Editing an antibody against a soybean cupin protein

The target is an (S)-ureidoglycine aminohydrolase cupin domain-containing protein from Glycine subgen. Soja.

Target sequence: MTPNKLYFHLSPDLTTVFFHLTPELTMSVESKPTELRLLELGVISWTKWGRAPGQYESHTEAQETYFLLRGRVKFIPKDSTYDPIEFGAGDLVTIPKGLTCTWDISVAVDAHYKFQP

Starting antibody Fv, with VH and VL each numbered sequentially: VH: DVQLQESGPSLVKPSQTLSLTCSVTGDSITNYYWSWIRKFPGNRLEYMGFVFLESFTNYNPSLKSRISITRDTSKNQYYLDLNSVTTEDTATYYCANDSPEYWGQGTLVTVSA VL: DIVLTQSPATLSVTPGNSVSLSCRASQSISNNLHWYQQKSHESPRLLIKYATESVSGIPSRFSGSGSGTDFTLSINSVETEDFGMYFCQQINTEPPTFGGGTKLEIK

Predicted complex (target, then binder):
């Protein structure tokens, strides 16, 4: 069994953190994207999603992108030895297909999200 | 606890701009997104739109050419401007946080000549 | 726009009995539906979010069920303070829309 290694890097403009969960799986958190960026993505036409505080296990069947209007999340990839990945209101989060994880929600999530099979 | 209070005129003439203020206490307006909803005579509710962050807005398409929702973090207030009103805009107007969870008390605005 | 049809328009009930209020969507909205109560001269109050999730401070006699197009708000053992208007709201597709309401009144 090959151990998973979590590490990350920042985009050149320091707005996005990329988390390399495995060689094949990368997650990103973009802090406070511009209004123009959100318009180009069409965020307001995405489906709404919400979740009360609590701990929730999930497995992504496709890539998921979330823009949080409210929330605070500690995101814990399965078998990760690194600190939880944290994100909240104003963050644009992309989670790759095939990731098993826990969402540890401390402030209720209210988001737009898009499913990309 | 977040508390919301609408203020503004109760009477507006047709073709004028309806301008309302929501004053927020108990938390910073930077922590939420902020909505306007109205209730017409006959109990019909309409979601008007929201503002989030500095200028990210989402407006009901039926109002898109007439509506503006803005905020002022220094006053902890957000605002509704509805242009070119008609008698059909007579309603009770509510400000609310998020989608929505807490509502203000509501303010009746009558549009008549 | 997504149309929400609430039925019945008026529901008369004797306190202590249980009731169910219906909300039907013109297309699937998954679980993206909220329920509100509005009593005379009051602002709406959120009762249930995302079809089934309880809201802090709301009596446990209120519960929600359903997904897709058919949703139900249930009130077990109706109390006199429960009379008033009930609205459903979809938040799946912009713009958010409300149902026409159900009036719950004393029989």
């Amino acid at each position: 069994m090959t151990p998973n290694k979590l590490y990350f890097h920042l985009s050149p403009d320091l707005t996005t953190v990329f988390f390399h969960l495995t060689p094949e799986l990368t997650m990103s958190v973009e802090s406070k994207p511009t209004e123009l960026r959100l318009l180009e993505l069409g965020v307001i036409s995405w489906t709404k999603w919400g979740r009360a505080p609590g701990q929730y296990e999930s497995h992504t069947e496709a890539q998921e992108t979330y823009f949080l209007l409210r929330g605070r999340v500690k995101f814990i990839p399965k078998d990760s030895t690194y600190d939880p990945i944290e994100f909240g209101a104003g963050d644009l989060v992309t989670i790759p297909k095939g990731l098993t994880c826990t969402w540890d929600i401390s402030v209720a999530v209210d988001a737009h999200y898009k499913f990309q099979p | 606890d977040v508390q919301l209070q609408e203020s503004g005129p109760s009477l507006v003439k047709p073709s004028q701009t309806l301008s309302l203020t929501c004053s927020v206490t108990g938390d910073s307006i930077t922590n939420y997104y902020w909505s306007w909803i109205r209730k017409f005579p006959g109990n019909r509710l309409e979601y008007m739109g929201f503002v989030f962050l500095e200028s990210f807005t989402n407006y009901n398409p039926s109002l898109k050419s007439r509506i503006s929702i803005t905020r002022d973090t220094s006053k902890n207030q957000y605002y509704l401007d509805l242009n070119s009103v008609t008698t059909e805009d007579t309603a009770t107007y509510y400000c609310a946080n998020d989608s929505p969870e807490y509502w203000g008390q509501g303010t009746l605005v009558t549009v008549s000549a | 726009d997504i149309v929400l049809t609430q039925s019945p328009a008026t529901l008369s009930v004797t306190p202590g009995n249980s009731v169910s209020l219906s909300c039907r969507a013109s297309q699937s909205i998954s679980n993206n539906l909220h329920w509100y109560q509005q009593k005379s001269h009051e602002s709406p109050r959120l009762l249930i979010k995302y079809a089934t999730e309880s809201v802090s401070g709301i009596p446990s006699r209120f519960s929600g069920s359903g997904s897709g197009t058919d949703f139900t708000l249930s009130i077990n053992s109706v109390e006199t303070e429960d009379f008033g208007m009930y609205f459903c709201q979809q938040i799946n597709t912009e713009p958010p829309t409300f149902g026409g309401g159900t009036k719950l009144e004393i029989k």

All structures and binding effects described here are computed predictions, and none has been measured.

Problem: What happens with methionine in place of VH Leu53, tyrosine in place of VH Phe56 and alanine in place of VL Asn32?

Solution: Predicted affinity is about level, so the starting design remains the running best. In CDR-H2, VH Tyr56 keeps the old ring's contacts with target Leu38, Ile44 and Phe67, while VH Met53 leaves target Lys32. VL Ala32 cannot hydrogen bond to target Lys48's backbone as asparagine did.

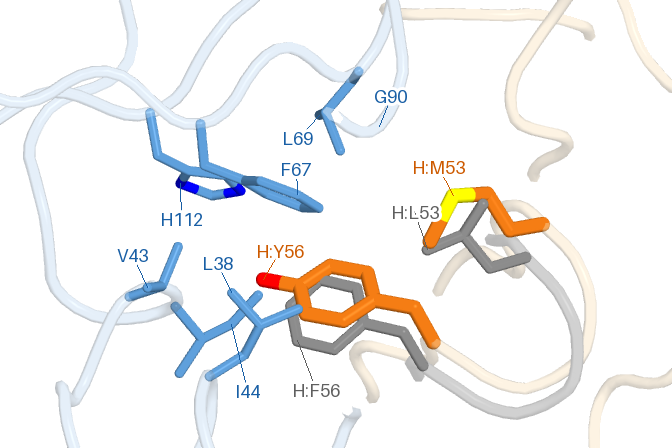
VH Phe56Tyr and Leu53Met near target Leu38, Ile44 and Phe67, with old side chains gray, new ones orange and target residues blue. Only one of the repeated predictions is pictured each time, with dashes for its possible hydrogen bonds; the text counts only contacts that most of the models share.

Problem: What about glutamine in place of VH Asp98, valine in place of VL Ile91 and lysine in place of VL Glu94?

Solution: The mutant is far inferior by the score, with no reliable placement on the target. Neutral glutamine cannot keep the CDR-H3 salt bridge from VH Asp98 to target Arg70. That is a plausible cause, although the CDR-L3 edits, at positions that only grazed the target, may contribute.

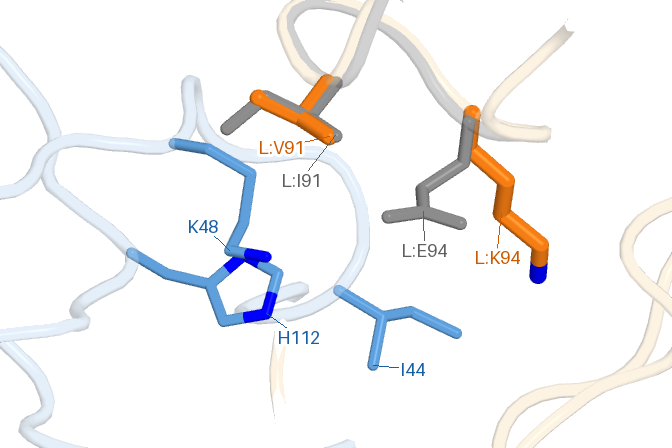
VL Glu94Lys and Ile91Val, overlaid on the earlier pose near target Ile44, Lys48 and His112.

Problem: How does CDR-H2 respond to isoleucine in place of VH Leu53 and leucine in place of VH Thr57?

Solution: The score hardly moves, and the running best stands. Neither new side chain touches the target consistently, so the contact with target Lys32 goes. New packing by VH Phe50, Ser55 and Phe56 may compensate.

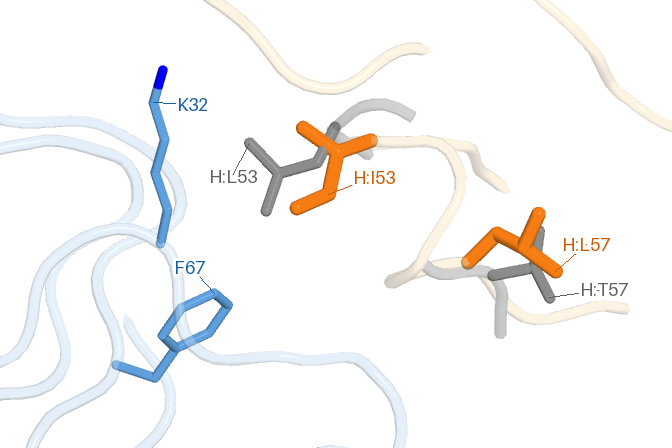
VH Leu53Ile and Thr57Leu near target Lys32 and Phe67.

Problem: What follows from leucine in place of VH Phe56, threonine in place of VH Ser99 and tyrosine in place of VL Pro96?

Solution: Predicted affinity rises, and all three edits enter the running best. The antibody shifts. VH Leu56 lies against target Glu35, Leu39 and Ile44 and makes a backbone hydrogen bond to Glu35, suggesting that a smaller hydrophobe suits this helical patch. VH Thr99 loses serine's hydrogen bond to target Asp110, VL Tyr96 brushes target Lys48, and VH Tyr33 switches its hydrogen bond from target Asp110 to His112. No single edit can be credited.

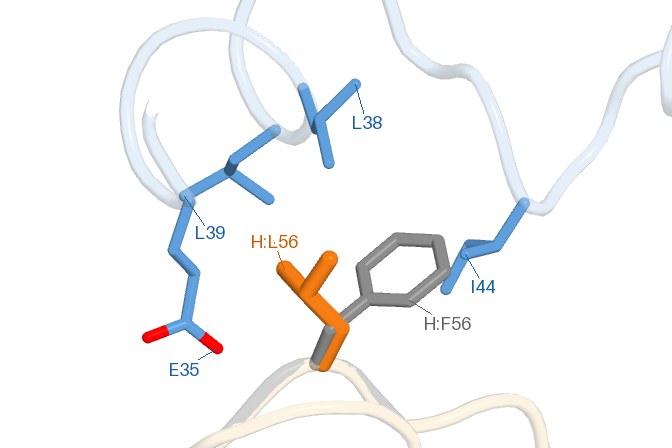
VH Phe56Leu near target Glu35, Leu38, Leu39 and Ile44, with the old binder overlaid on the new pose.

Problem: What does glutamate in place of VH Asn58 do?

Solution: Predicted affinity falls. Asparagine only skimmed target Ile44 and Ser45, whereas glutamate presses against Ile44, probably a poor setting for a charge. VH Tyr32 also loses its hold on target Arg70.

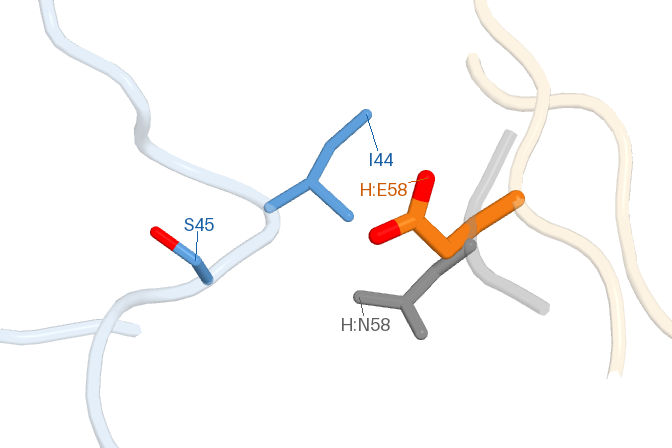
VH Asn58Glu beside target Ile44 and Ser45.

Problem: How does a mutant fare with arginine in place of VH Tyr32, aspartate in place of VH Leu53 and leucine in place of VL Tyr50?

Solution: It is far inferior by the score, and its binding geometry is uncertain. Any of the edits could be responsible. VH Tyr32 bonded to target Arg70 and VH Leu53 rested on target Glu35, so both replacements risk like-charge repulsion. Leucine also lacks the ring and hydroxyl with which VL Tyr50 covered target Lys48 to Gly50 and bonded to Asp110.

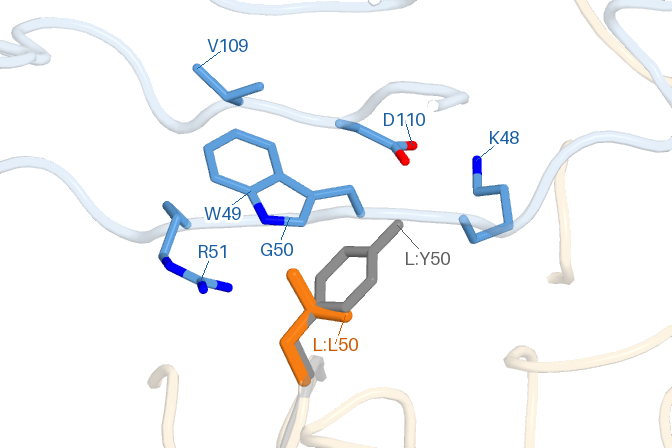
VL Tyr50Leu, overlaid on the earlier pose near target Lys48, Trp49, Gly50 and Asp110.

Problem: What comes of glutamate in place of VL Asn92 and histidine in place of VL Tyr96, both in CDR-L3?

Solution: This mutant is inferior by the score. VL Glu92 grazes target Thr47 as asparagine did, and VL His96 loses a faint contact with target Lys48. These small changes explain little, though the VH Tyr32 bond to target Arg70 and VH Leu53 packing on target Glu35 also disappear.

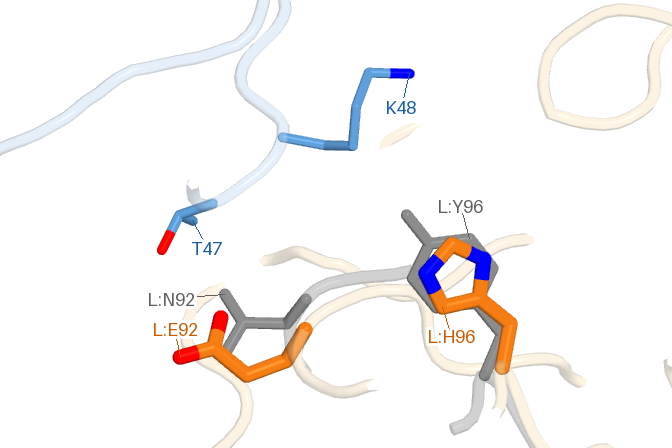
VL Asn92Glu and Tyr96His near target Thr47 and Lys48.

Problem: What is the effect of threonine in place of VL Glu94?

Solution: Predicted affinity rises, making this the running best. Glutamate lightly touched target Ile44 and Ser45, while threonine makes no lasting contact. Removing an unpaired charge may help the neighbors settle: VH Tyr32 now meets target Leu69, despite losing its bond to Arg70, and VH Leu56 reaches target Leu38.

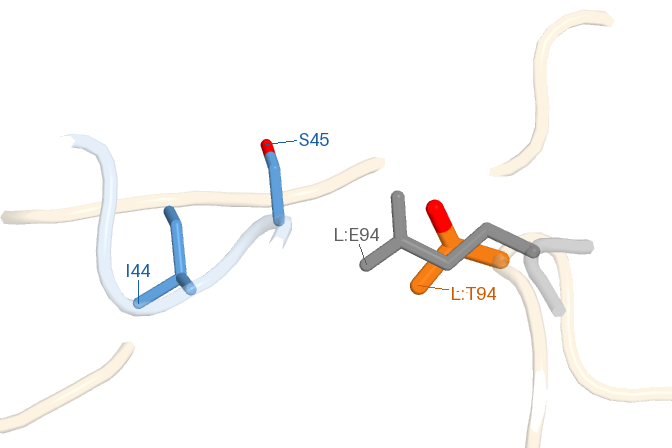
VL Glu94Thr near target Ile44 and Ser45.

Problem: What happens with glutamate in place of VH Tyr33 and glutamine in place of VL Glu53?

Solution: The mutant is superior by the score, and both edits carry forward. In CDR-H1, VH Glu33 keeps tyrosine's packing on target Leu69 and His112 and its hydrogen bond to His112, so the ring seems dispensable. In CDR-L2, VL Gln53 adds target Arg51 to the existing Ala52 contact. Elsewhere, VH Tyr32 regains its bond to target Arg70, VL Asn92 bonds to target Thr47, and positive VL Lys49 no longer sits close to target Arg70. Which edit matters more is unresolved.

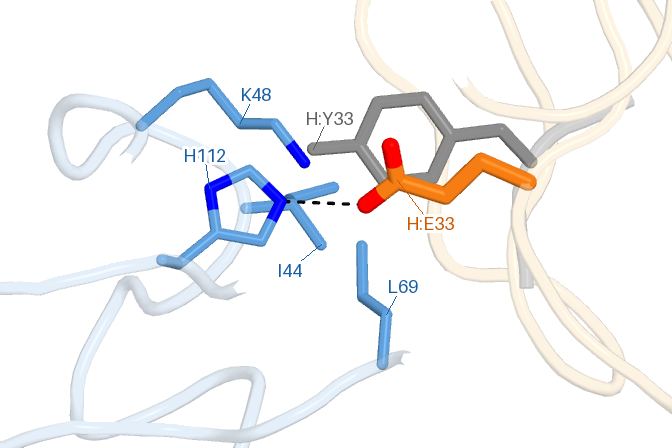
VH Tyr33Glu among target Ile44, Lys48, Leu69 and His112.

Problem: What about histidine in place of VH Tyr32, glutamate in place of VH Leu56 and histidine in place of VH Asn58?

Solution: Predicted affinity falls steeply. VH His32 loses the hydrogen bond to target Arg70, and VH His58 the one to target Ile44's backbone. VH Glu56 keeps only target Leu39, giving up Glu35 and Ile44. An acid probably sits badly among hydrophobic residues beside another acid.

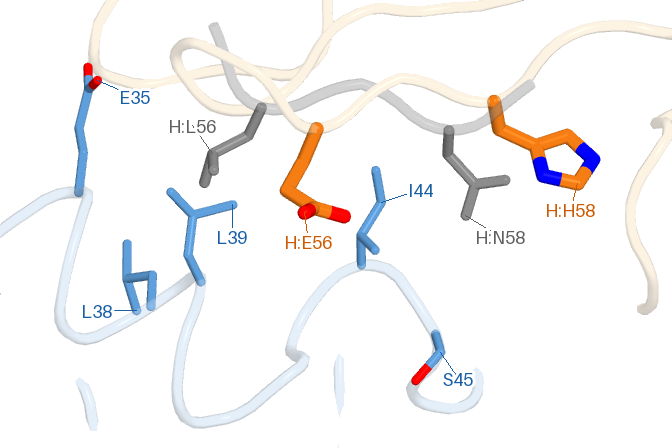
VH Leu56Glu and Asn58His near target Glu35, Leu39, Ile44 and Ser45.

Problem: What does aspartate in place of VH Asn31 do in CDR-H1?

Solution: Predicted affinity is essentially unchanged, and the edit is not kept. Neither residue touches the target steadily in this pose. The VH Tyr32 bond to target Arg70 lapses without evident cost.

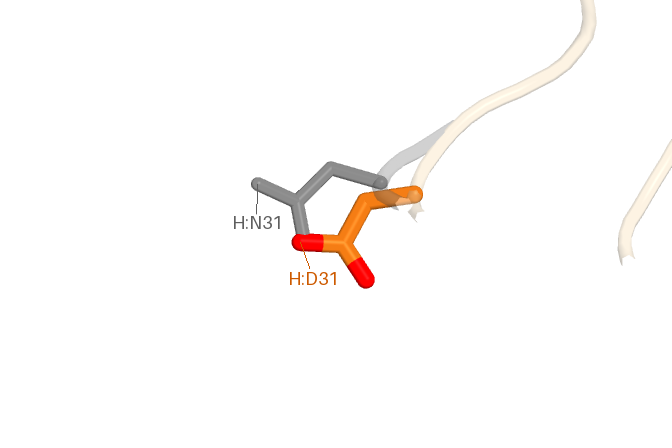
VH Asn31Asp, with no target residue near enough to draw.

Problem: What follows from glycine in place of VH Leu53 and threonine in place of VL Ile91?

Solution: By the score, the mutant is far inferior. Packing on target Glu35 and Lys48, respectively, dwindles to a graze. The antibody shifts, losing hydrogen bonds to target Glu35, Thr47 and Arg70. The larger hydrophobic side chains may have braced it against the carbon stems of these charged residues.

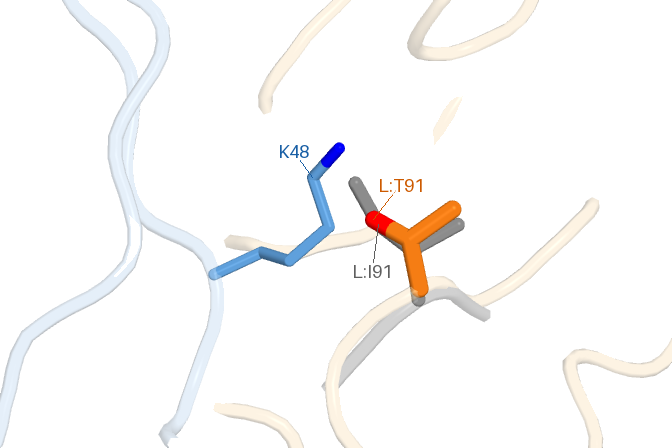
VL Ile91Thr beside target Lys48.

Problem: How does the design respond to asparagine in place of VH Leu56 and aspartate in place of VL Asn92?

Solution: Predicted affinity falls. VH Asn56 still meets target Leu39 and Ile44 but loses the packing and backbone bond with Glu35. VL Asp92 loses both hydrogen bonding and close contact with target Thr47, perhaps because its side chain cannot donate a hydrogen bond as an amide can.

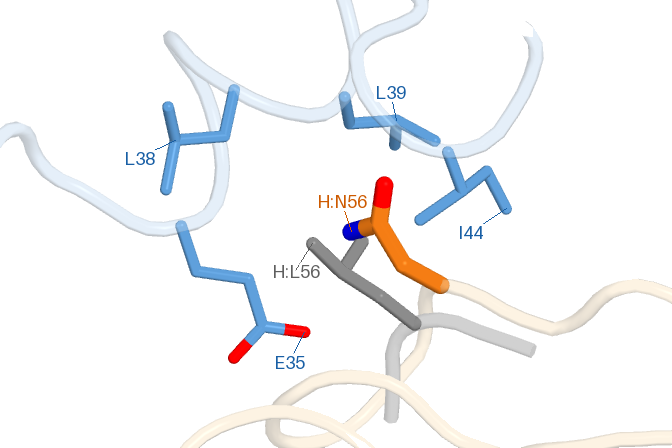
VH Leu56Asn near target Glu35, Leu38, Leu39 and Ile44.

Problem: What comes of lysine in place of VH Leu53, histidine in place of VH Ser55 and isoleucine in place of VL Gln53?

Solution: The mutant is far inferior by the score, and no dependable complex emerges. VH Leu53 lay against target Glu35, VH Ser55 hydrogen bonded to it, and VL Gln53 met target Arg51 and Ala52. Lysine might seem a natural partner for glutamate, but here it comes with other edits, including the loss of serine's small hydroxyl side chain.

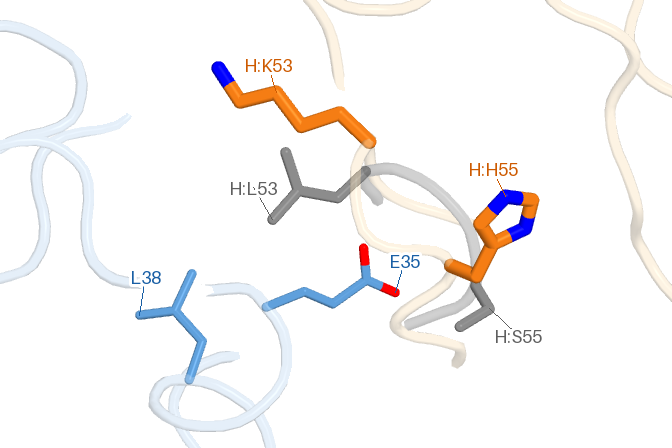
VH Ser55His and Leu53Lys, overlaid on the earlier pose near target Glu35 and Leu38.

Problem: What happens with aspartate in place of VH Ser55, isoleucine in place of VH Leu56 and phenylalanine in place of VL Tyr50?

Solution: Predicted affinity falls sharply, and the antibody cannot be placed with confidence. Aspartate would face target Glu35 with a like charge, isoleucine reshapes the side chain against target Leu39 and Ile44, and phenylalanine lacks the hydroxyl for target Asp110. Their effects cannot be separated.

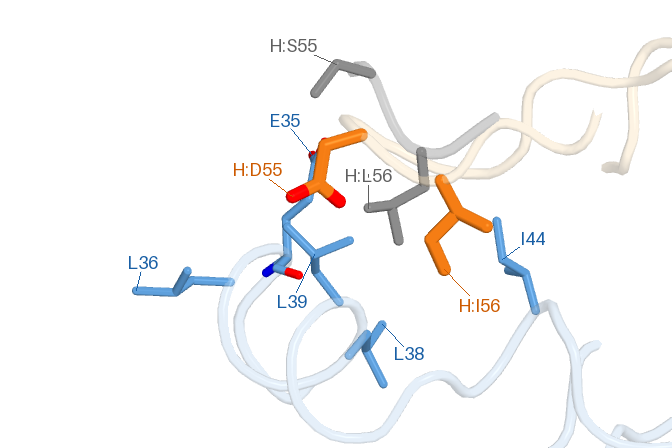
VH Leu56Ile and Ser55Asp, overlaid on the earlier pose near target Glu35, Leu39 and Ile44.

Problem: What about tyrosine in place of VH Ser55 and arginine in place of VH Asp98?

Solution: This mutant is far inferior by the score. VH Asp98 paired with target Arg70 while sitting near the like-charged Asp110. Arginine pairs with target Asp110 instead, but probably pays for its nearness to Arg70. VH Tyr55 keeps the backbone bond to target Glu35 but loses the side-chain one, and VL Asn92 lets go of target Thr47.

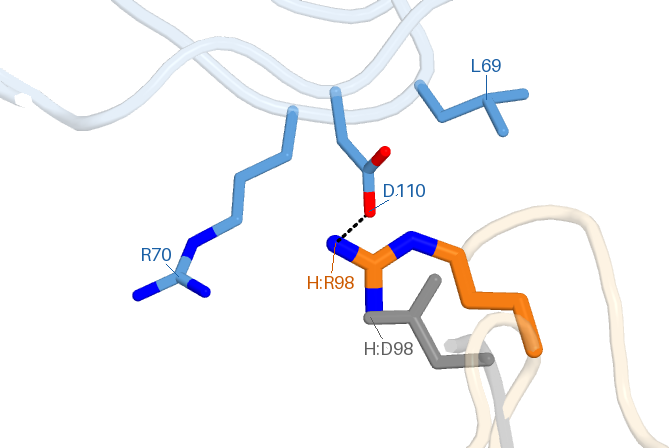
VH Asp98Arg near target Leu69, Arg70 and Asp110.

Problem: What is the effect of serine in place of VL Asn31 in CDR-L1?

Solution: The score stays about the same, and the running best is retained. Faint contacts with target Gly50 and Arg51 vanish. VL Gln53 gains a bond to target Gly50's backbone, while VH Tyr32 loses its bond to target Arg70.

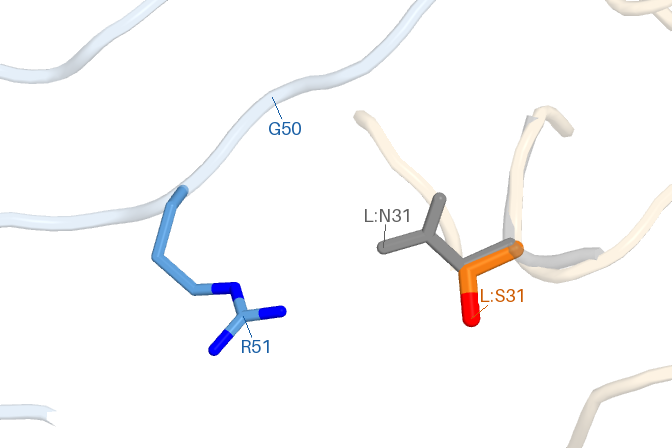
VL Asn31Ser near target Gly50 and Arg51.

The overall best design carries VH Glu33, Leu56 and Thr99 with VL Gln53, Thr94 and Tyr96. It is far superior to the start by the score, and its interface is predicted with confidence.

Final sequence: VH: DVQLQESGPSLVKPSQTLSLTCSVTGDSITNYEWSWIRKFPGNRLEYMGFVFLESLTNYNPSLKSRISITRDTSKNQYYLDLNSVTTEDTATYYCANDTPEYWGQGTLVTVSA VL: DIVLTQSPATLSVTPGNSVSLSCRASQSISNNLHWYQQKSHESPRLLIKYATQSVSGIPSRFSGSGSGTDFTLSINSVETEDFGMYFCQQINTTPYTFGGGTKLEIK

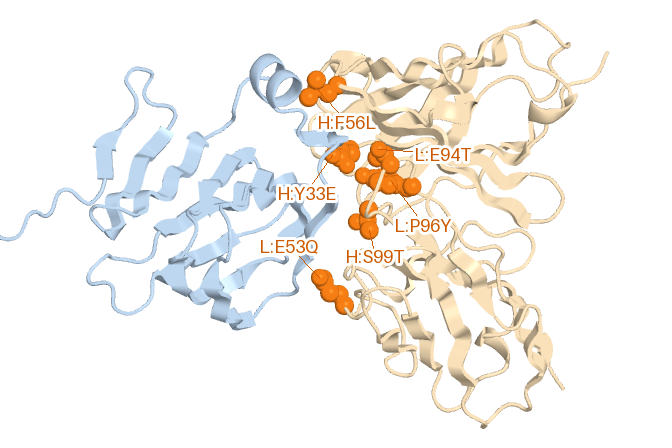
The final complex, with the target pale blue, the binder pale orange and the changed side chains as orange spheres.

The predictions favor a CDR-H2 that grips the target's helical patch, with small, hydrogen-bonding VH Ser55 at Glu35, hydrophobic VH Leu53 and Leu56 alongside, and neutral VH Asn58 at Ile44's backbone. Aromatic VH Phe50 and Phe52 cover target Ile44, with the latter also reaching Phe67 and Leu69. Target Arg70 is best met by acidic VH Asp98, with VH Tyr32 beside it, although the tyrosine's hydrogen bond appears optional. Target His112 takes a hydrogen-bonding partner at VH position 33.

Along the target strand from Thr47 to Gly50, the predictions favor amides at VL Asn32 and Asn92, a hydrophobe at VL Ile91, and VL Tyr50, whose hydroxyl reaches target Asp110. They disfavor acids near target Ile44, most clearly at VH position 58 and VL position 94. Mutants that put an acid by target Glu35, removed the acid facing Arg70, or replaced VH Ser55 or VL Tyr50 also fared poorly, though each of those edits came with others.